# Varying a minibinder against an Smr domain-containing protein

The target is an Smr domain-containing protein from Bacillota.

Target sequence: MERSWQGIIVLDLHGKNAYQARIAVDAALRRADRGVYRLRVIHGHNRGTVLRDLLSTYAAHEKVLRVAQYNAGTTDLILREM

Starting binder sequence: SDKELVEIAKDAKKGLVAFFASRQAKGKPVPGEEIFDYFEAIEEAIREYEETGEISEEIARNLREKYRSFIELVKRMSPEDREELLRAIQ

The predicted pose of the binder on its target:
Amino acid sequence: MERSWQGIIVLDLHGKNAYQARIAVDAALRRADRGVYRLRVIHGHNRGTVLRDLLSTYAAHEKVLRVAQYNAGTTDLILREM
Amino acid sequence: SDKELVEIAKDAKKGLVAFFASRQAKGKPVPGEEIFDYFEAIEEAIREYEETGEISEEIARNLREKYRSFIELVKRMSPEDREELLRAIQ
């Protein structure tokens, strides 16, 4: 499930496994237009750090400027700096 | 020993992370859900060992099962994807 507001796409992936998370994040990044500066991924921590570690690899993605750990259960993919 | 298994798992984790990053950089999907399943099993084993000093038989069995599925995927993936994966885990 994703929502968009003021240049932030919020993607709720709590309870998803690494495969499902990869699919969802890739799709959200494909849909992000120039008005989206941040993808906020809510993933929780009930699978330890699996999803956080997976999301860290997005620093290599062409649309992603950097990856920021917002808290233990949320990771931001920064697409544009303001 | 559990310590030796964890060191092997940590090396495998580094290779899989490098492969995930390589696929991101190229704009290509990861070829098969089995790779993610193996990655999750690796992370679970490392975490259990770091937290408790042991790897339970249940976690070790799951790791072996996911490794087997991963190897079957490697046998059937394209030569190009296989070469990229092998280079990343080296």
């Amino acid at each position: 499930m994703e929502r968009s507001w003021q240049g932030i796409i919020v993607l709720d992936l709590h309870g998803k496994n690494a495969y499902q998370a990869r699919i969802a994040v890739d799709a959200a990044l494909r849909r992000a237009d120039r008005g989206v500066y941040r993808l906020r991924v809510i993933h929780g921590h009930n699978r330890g750090t699996v999803l956080r570690d997976l999301l860290s690899t997005y620093a290599a993605h062409e649309k992603v400027l950097r990856v920021a750990q917002y808290n233990a259960g949320t990771t931001d993919l920064i697409l544009r700096e303001m | 020993s559990d310590k030796e298994l964890v060191e092997i798992a940590k090396d495998a984790k580094k290779g899989l992370v490098a492969f995930f990053a390589s696929r991101q950089a190229k704009g290509k999907p990861v070829p098969g859900e089995e790779i993610f399943d193996y990655f999750e099993a690796i992370e679970e084993a490392i975490r259990e060992y770091e937290e408790t000093g042991e790897i339970s038989e249940e976690i070790a069995r799951n790791l072996r099962e996911k490794y087997r599925s991963f190897i079957e995927l490697v046998k059937r993936m394209s030569p190009e994807d296989r070469e990229e994966l092998l280079r990343a885990i080296q």

All structures and outcomes here are computed predictions, with no experimental measurement behind them.

## 1. F20→K

F20→K is expected to weaken the complex relative to the starting binder, which serves as the first template. On binder helix 1, F20 rests against target L54 and T57. With lysine, no reliable binding position emerges, probably because a charged group suits this largely nonpolar contact poorly. F20 stays.

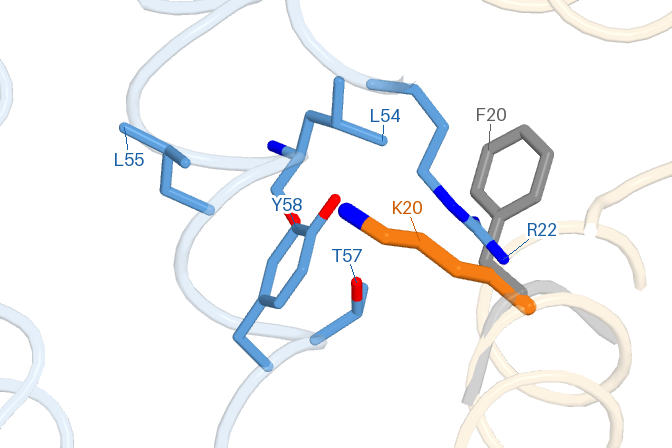
F20→K overlaid on the template's pose near target L54 and T57, with the old side chain gray, the new one orange and target residues blue. Dashes in these pictures mark polar contacts in a single prediction; the description keeps to bonds found in a majority of the models.

## 2. R47→N

R47→N on the binder sends predicted binding sharply up. On helix 2, the arginine only grazes target G48, while asparagine brushes target R47, G48 and T49. Binder E43 also gains a hydrogen bond to target T49, so removing the bulky arginine may let the helix settle more comfortably. This design becomes the template.

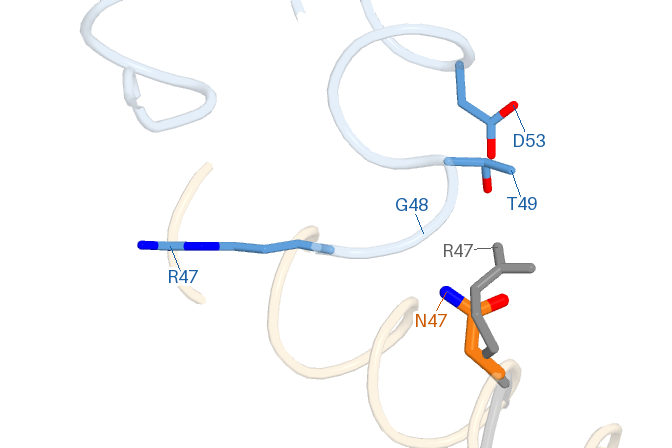
Binder R47→N beside target R47, G48, T49 and D53.

## 3. E43→S and N47→K

With E43→S and N47→K, affinity is predicted to increase. Both sit on helix 2. Binder E43 hydrogen-bonds to target T49 and lies against V50 and D53, placing two negative charges close together. Serine only skims V50, while binder K47 makes firmer contact with target G48. Relief of charge repulsion is a plausible cause, though this design cannot separate the mutations. Both are carried forward.

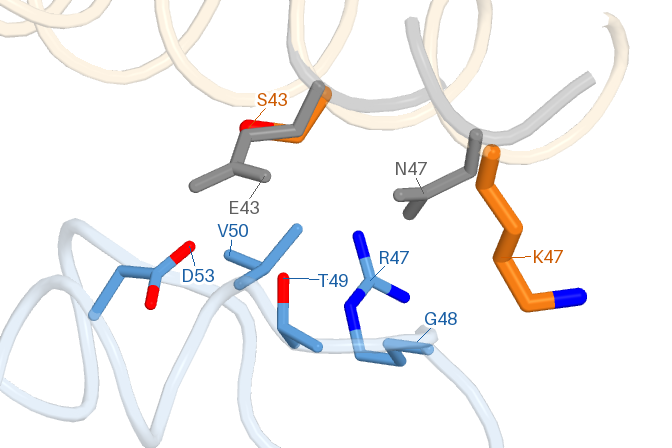
E43→S and N47→K with target G48, T49, V50 and D53.

## 4. F36→V and K47→R

F36→V and K47→R render the modelled binder far less sticky toward the target. On the template's helix 2, F36 covers target A18, Y19, R22 and L54, and K47 meets target G48. The variant cannot be placed with confidence. Valine may be too short to replace the ring, and arginine has already fared poorly at binder position 47. Neither is kept.

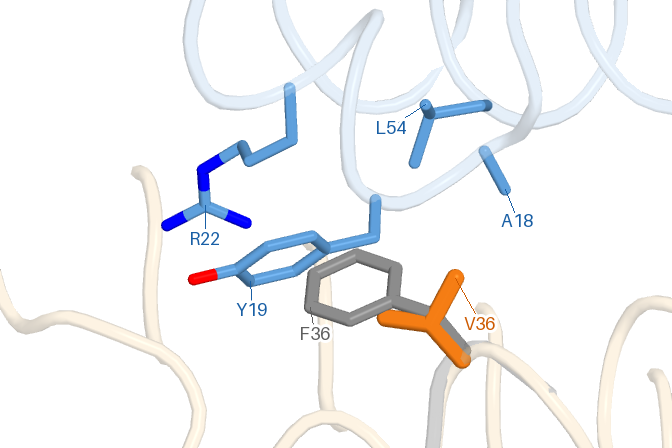
F36→V overlaid on the template's pose near target A18, Y19, R22 and L54.

## 5. A21→N

Predicted binding with A21→N worsens greatly. On helix 1, A21 lightly touches target T57 and A60. Asparagine presses against T57, and binder Q24 loses its hydrogen bond to target Y58. There may be too little room here for a larger, polar side chain, so the template retains alanine.

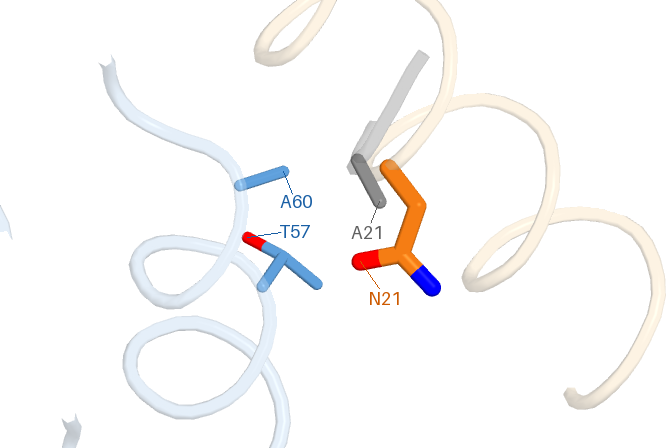
A21→N beside target T57 and A60.

## 6. K13→R

Think of K13→R as a major downgrade to predicted binding. K13, on helix 1, lies against target D53 and forms a salt bridge with it. Arginine keeps the positive charge but loses the bridge, suggesting that its broad, flat tip fits this spot less well than lysine's compact amine. K13 remains.

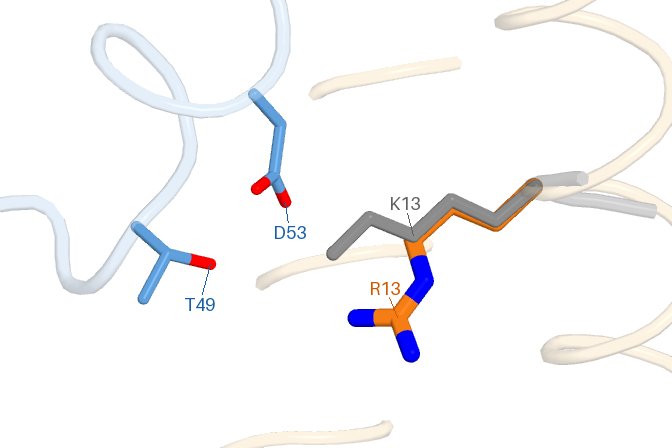
K13→R beside target T49 and D53.

## 7. F20→H

F20→H is expected to weaken the complex considerably. Histidine still meets target L54 and T57, and binder A21, Q24 and S43 even gain contacts, although Q24 loses its hydrogen bond to target Y58. Taken with the lysine result, this suggests that the site favors a hydrophobic side chain, for which a polar ring is a poor substitute. The template is unchanged.

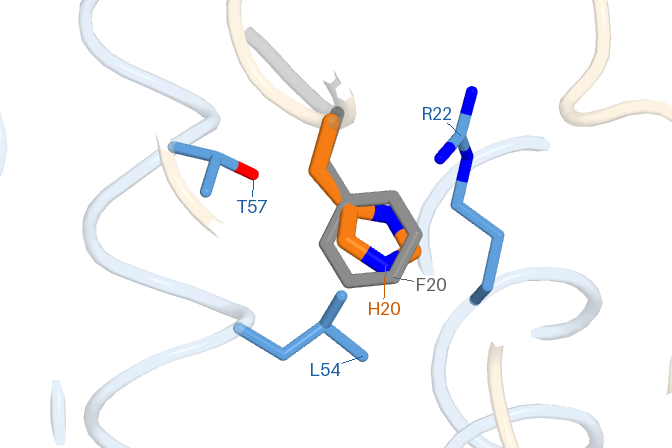
F20→H with target R22, L54 and T57.

## 8. Q24→I and F39→K

Q24→I and F39→K on the binder take predicted binding far below the template's. Q24, on helix 1, contacts target Y58, A60 and H61, while F39, on helix 2, leans on target V50. The variant has no dependable bound arrangement. Placing a charge by nonpolar V50 could be costly, as could isoleucine's branching near the backbone, but their effects are not separable. Both are dropped.

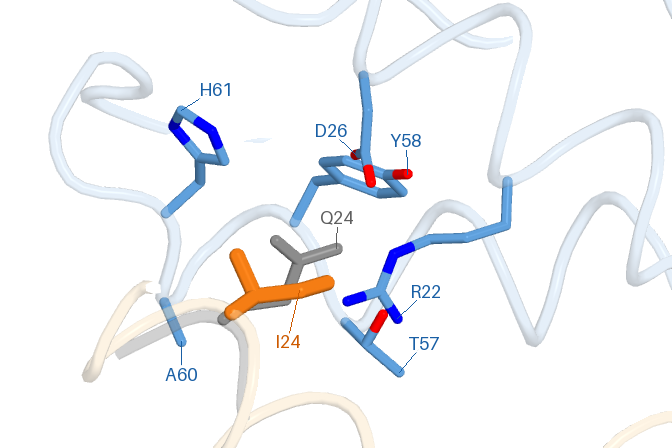
Q24→I overlaid on the template's pose near target Y58, A60 and H61.

## 9. E33→T

With E33→T, affinity is predicted to decrease. Either side chain at this helix 2 position rests on target Y19. Elsewhere, binder K13, A21 and Q24 gain contacts, while binder E40 loses touch with target V50. These shifts do not clearly explain the decline. E33 stays.

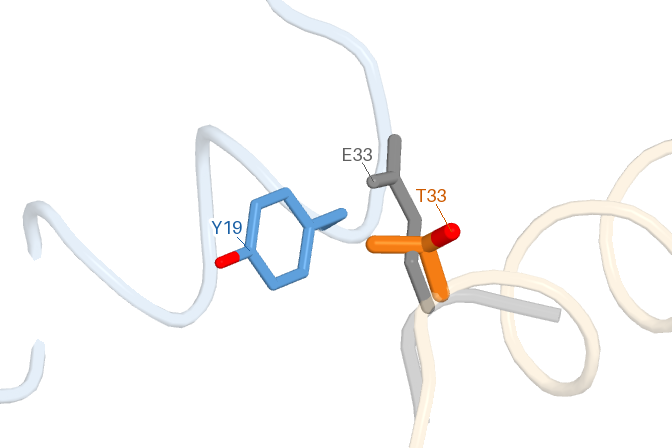
E33→T beside target Y19.

## 10. E40→R

E40→R makes the binder much less sticky in the prediction. On helix 2, E40 nestles against target N17, A18 and V50 and accepts a hydrogen bond from the A18 backbone. Arginine cannot accept that bond and would bring positive charge near target R47, which may explain why no convincing complex forms. E40 is retained.

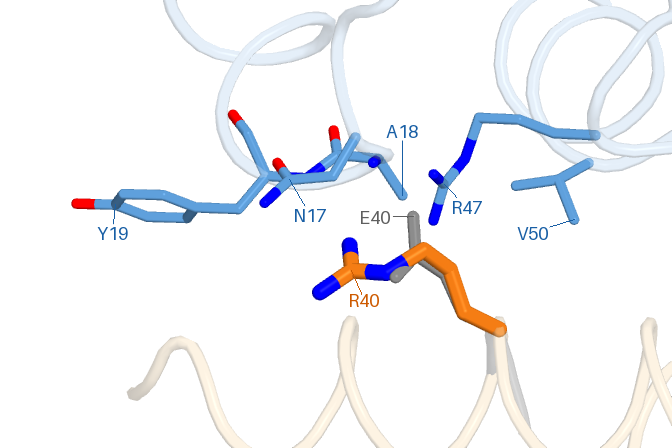
E40→R overlaid on the template's pose near target N17, A18, R47 and V50.

## 11. V17→Y

Computed binding with V17→Y worsens markedly. V17, on helix 1, just reaches target T57. Tyrosine sits more firmly against it and adds a hydrogen bond to target S56, so the contacts alone do not account for the loss. The large ring may be hard to accommodate. The template keeps valine.

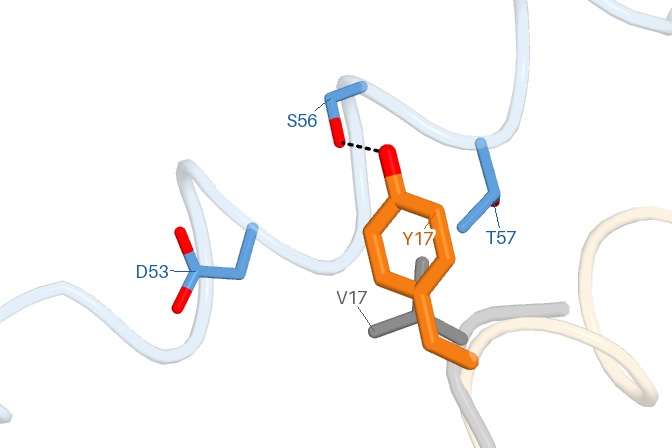
V17→Y with target D53, S56 and T57.

## 12. Q24→W

Think of Q24→W as a large downgrade to expected binding. Tryptophan keeps glutamine's contacts with target Y58, A60 and H61, spreads onto R22, D26 and T57, and hydrogen-bonds to T57 instead of Y58. However, binder E40 loses its packing against target A18, hinting that bulk on helix 1 disturbs the seating of helix 2. The mutation is not kept.

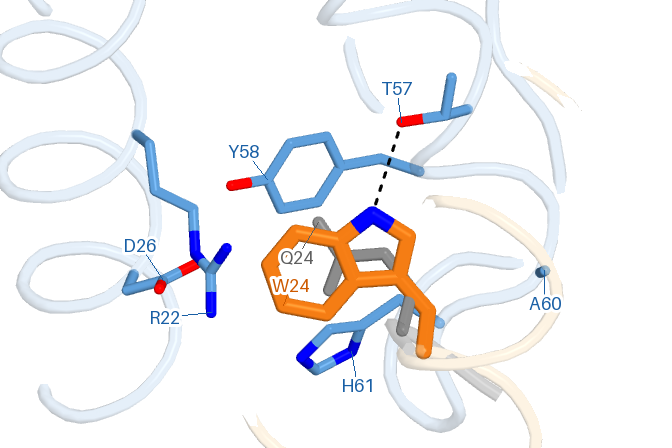
Q24→W among target R22, D26, T57, Y58, A60 and H61.

## 13. Q24→L

Q24→L is expected to strengthen the complex. Leucine gives up the hydrogen bond to target Y58 but still touches Y58, A60 and H61, and adds R22 and T57. A medium-sized nonpolar side chain seems to fill this site well enough to outweigh both that bond and a lost contact between binder E40 and target V50. This design becomes the template.

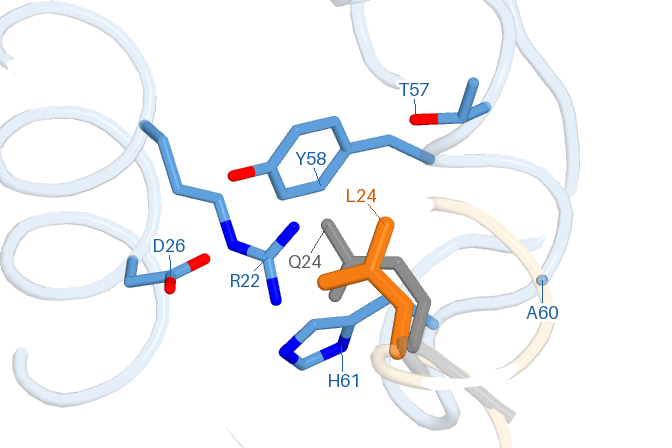
Q24→L among target R22, T57, Y58, A60 and H61.

## 14. R23→V and L24→P

R23→V and L24→P on the binder bring predicted binding steeply down. Position 23 only brushes target R22 before and after. Proline at 24 keeps target R22 and H61 but loses T57, Y58 and A60, and binder V17 loses its packing against T57. Because proline also tends to distort helices, it is the likelier cause, though it is not tested alone. Neither mutation is adopted.

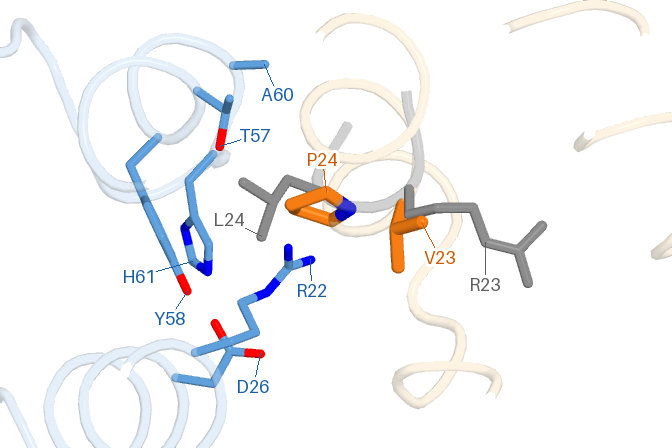
L24→P and R23→V with target R22, T57, Y58, A60 and H61.

## 15. F20→V and E40→Y

With F20→V and E40→Y, affinity is predicted to fall a long way. Valine shrinks the side chain facing target L54 and T57. Tyrosine removes the carboxylate that hydrogen-bonds to target A18 and forms a salt bridge with target R47. Either could explain why the variant has no trustworthy placement. The template stands.

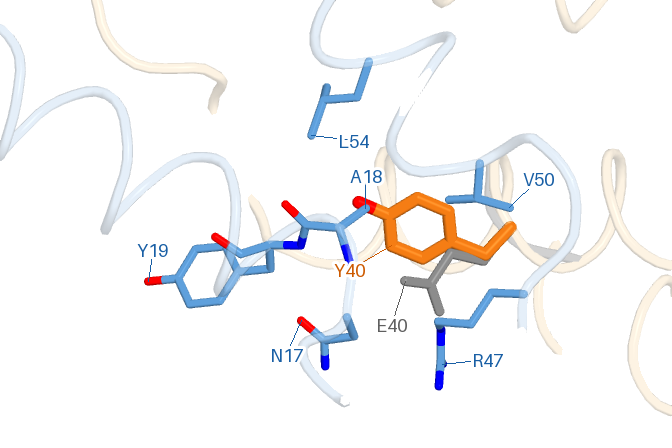
E40→Y overlaid on the template's pose near target N17, A18 and R47.

## 16. F36→I

F36→I leaves the modelled binder far less sticky. The template's ring lies across target A18, Y19 and R22, whereas isoleucine yields no well-defined complex. Hydrophobicity alone seems insufficient: like valine, isoleucine branches near the backbone, has less reach and offers no flat face. F36 stays.

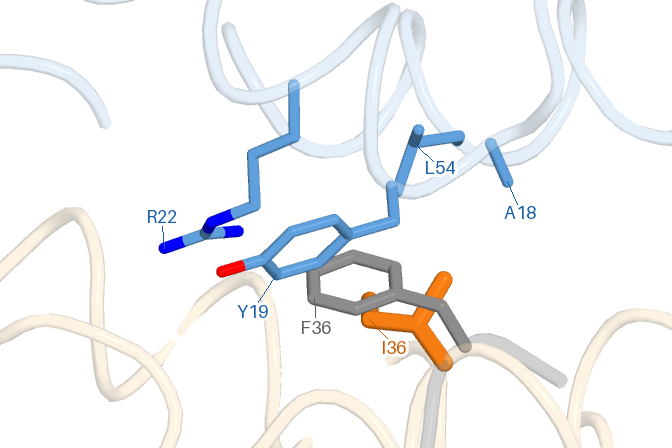
F36→I overlaid on the template's pose near target A18, Y19, R22 and L54.

## 17. K47→N

Predicted binding with K47→N holds about level. Lysine's contact with target G48 gives way to light touches on target R47, G48 and T49. The two side chains appear interchangeable here, which suggests that E43→S supplies the gain in design 3. The template keeps K47.

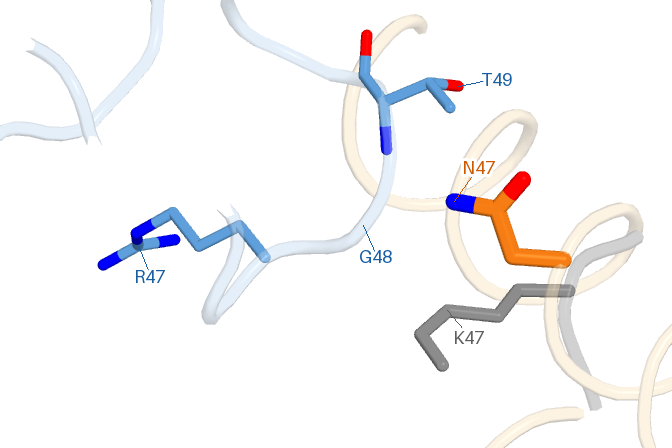
Binder K47→N beside target R47, G48 and T49.

## 18. F36→L

Think of F36→L as a downgrade to computed binding. Leucine preserves the contacts with target A18, Y19 and R22. The packing of binder E40 shifts from target A18 to V50, and binder K28 gains a backbone hydrogen bond to target R22. Leucine costs less than isoleucine, perhaps because its branching better mimics phenylalanine, but F36 is retained.

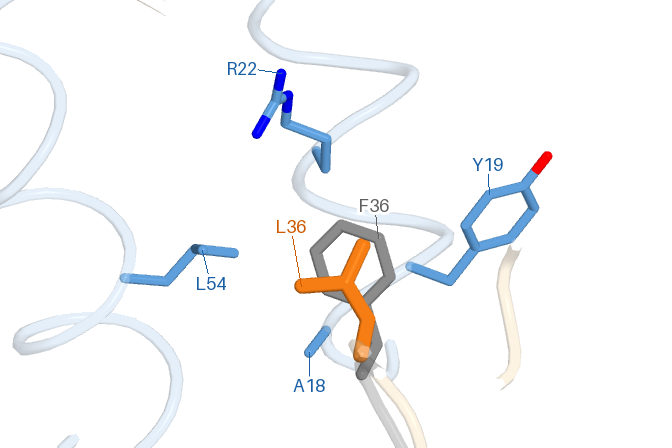
F36→L with target A18, Y19, R22 and L54.

## 19. R23→M and F36→Y

R23→M and F36→Y are together expected to weaken the complex. Methionine loses arginine's faint contact with target R22. Tyrosine keeps the ring's contacts, reaches target L54 and hydrogen-bonds to R22, while binder L24 slips off target A60. The added hydroxyl may shift the fit, but either mutation could be responsible. Neither is carried forward.

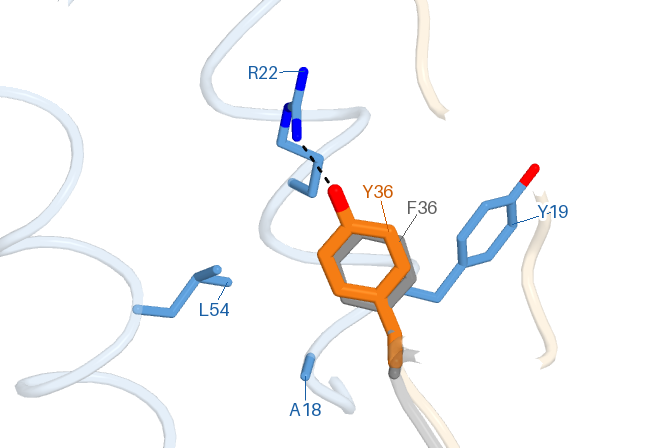
F36→Y with target A18, Y19, R22 and L54.

## The resulting binder

Design 13 is the best overall, with predicted binding far above that of the start. It differs from the starting binder by Q24→L, E43→S and R47→K.

Final binder sequence: SDKELVEIAKDAKKGLVAFFASRLAKGKPVPGEEIFDYFEAISEAIKEYEETGEISEEIARNLREKYRSFIELVKRMSPEDREELLRAIQ

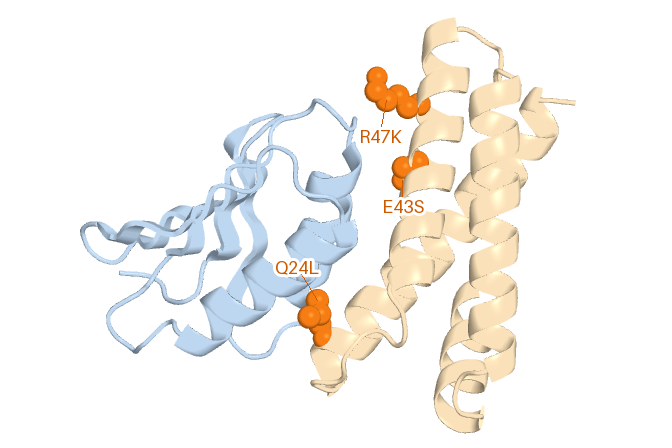
The whole final complex, with the target pale blue, the binder pale orange and the side chains that differ from the start as orange spheres.

## What this target wants from a binder

The predictions favor a hydrophobic center shared between two binder helices. Phenylalanine is preferred at position 20, against target L54 and T57, and at 36, against target A18, Y19 and R22. Leucine at 24 suits the site lined by target R22, T57, Y58, A60 and H61. Binder F39 covers target V50, although its contribution is not isolated.

Around that center, they favor lysine at 13 to pair with target D53, glutamate at 40 to engage target R47 and the A18 backbone, and glutamate over threonine at 33, beside target Y19. Small side chains do well at binder positions 17, 21 and 43, and either lysine or asparagine serves at 47.

They argue against polar replacements at binder position 20, aliphatic ones at 36, large rings at 17 or 24, and arginine at 13, 40 or 47. Proline at 24 and a negative charge at 43 are probably best avoided too. Added contacts or hydrogen bonds often accompany weaker predicted binding here, so matching each side chain's size, shape and charge to its site is the better guide.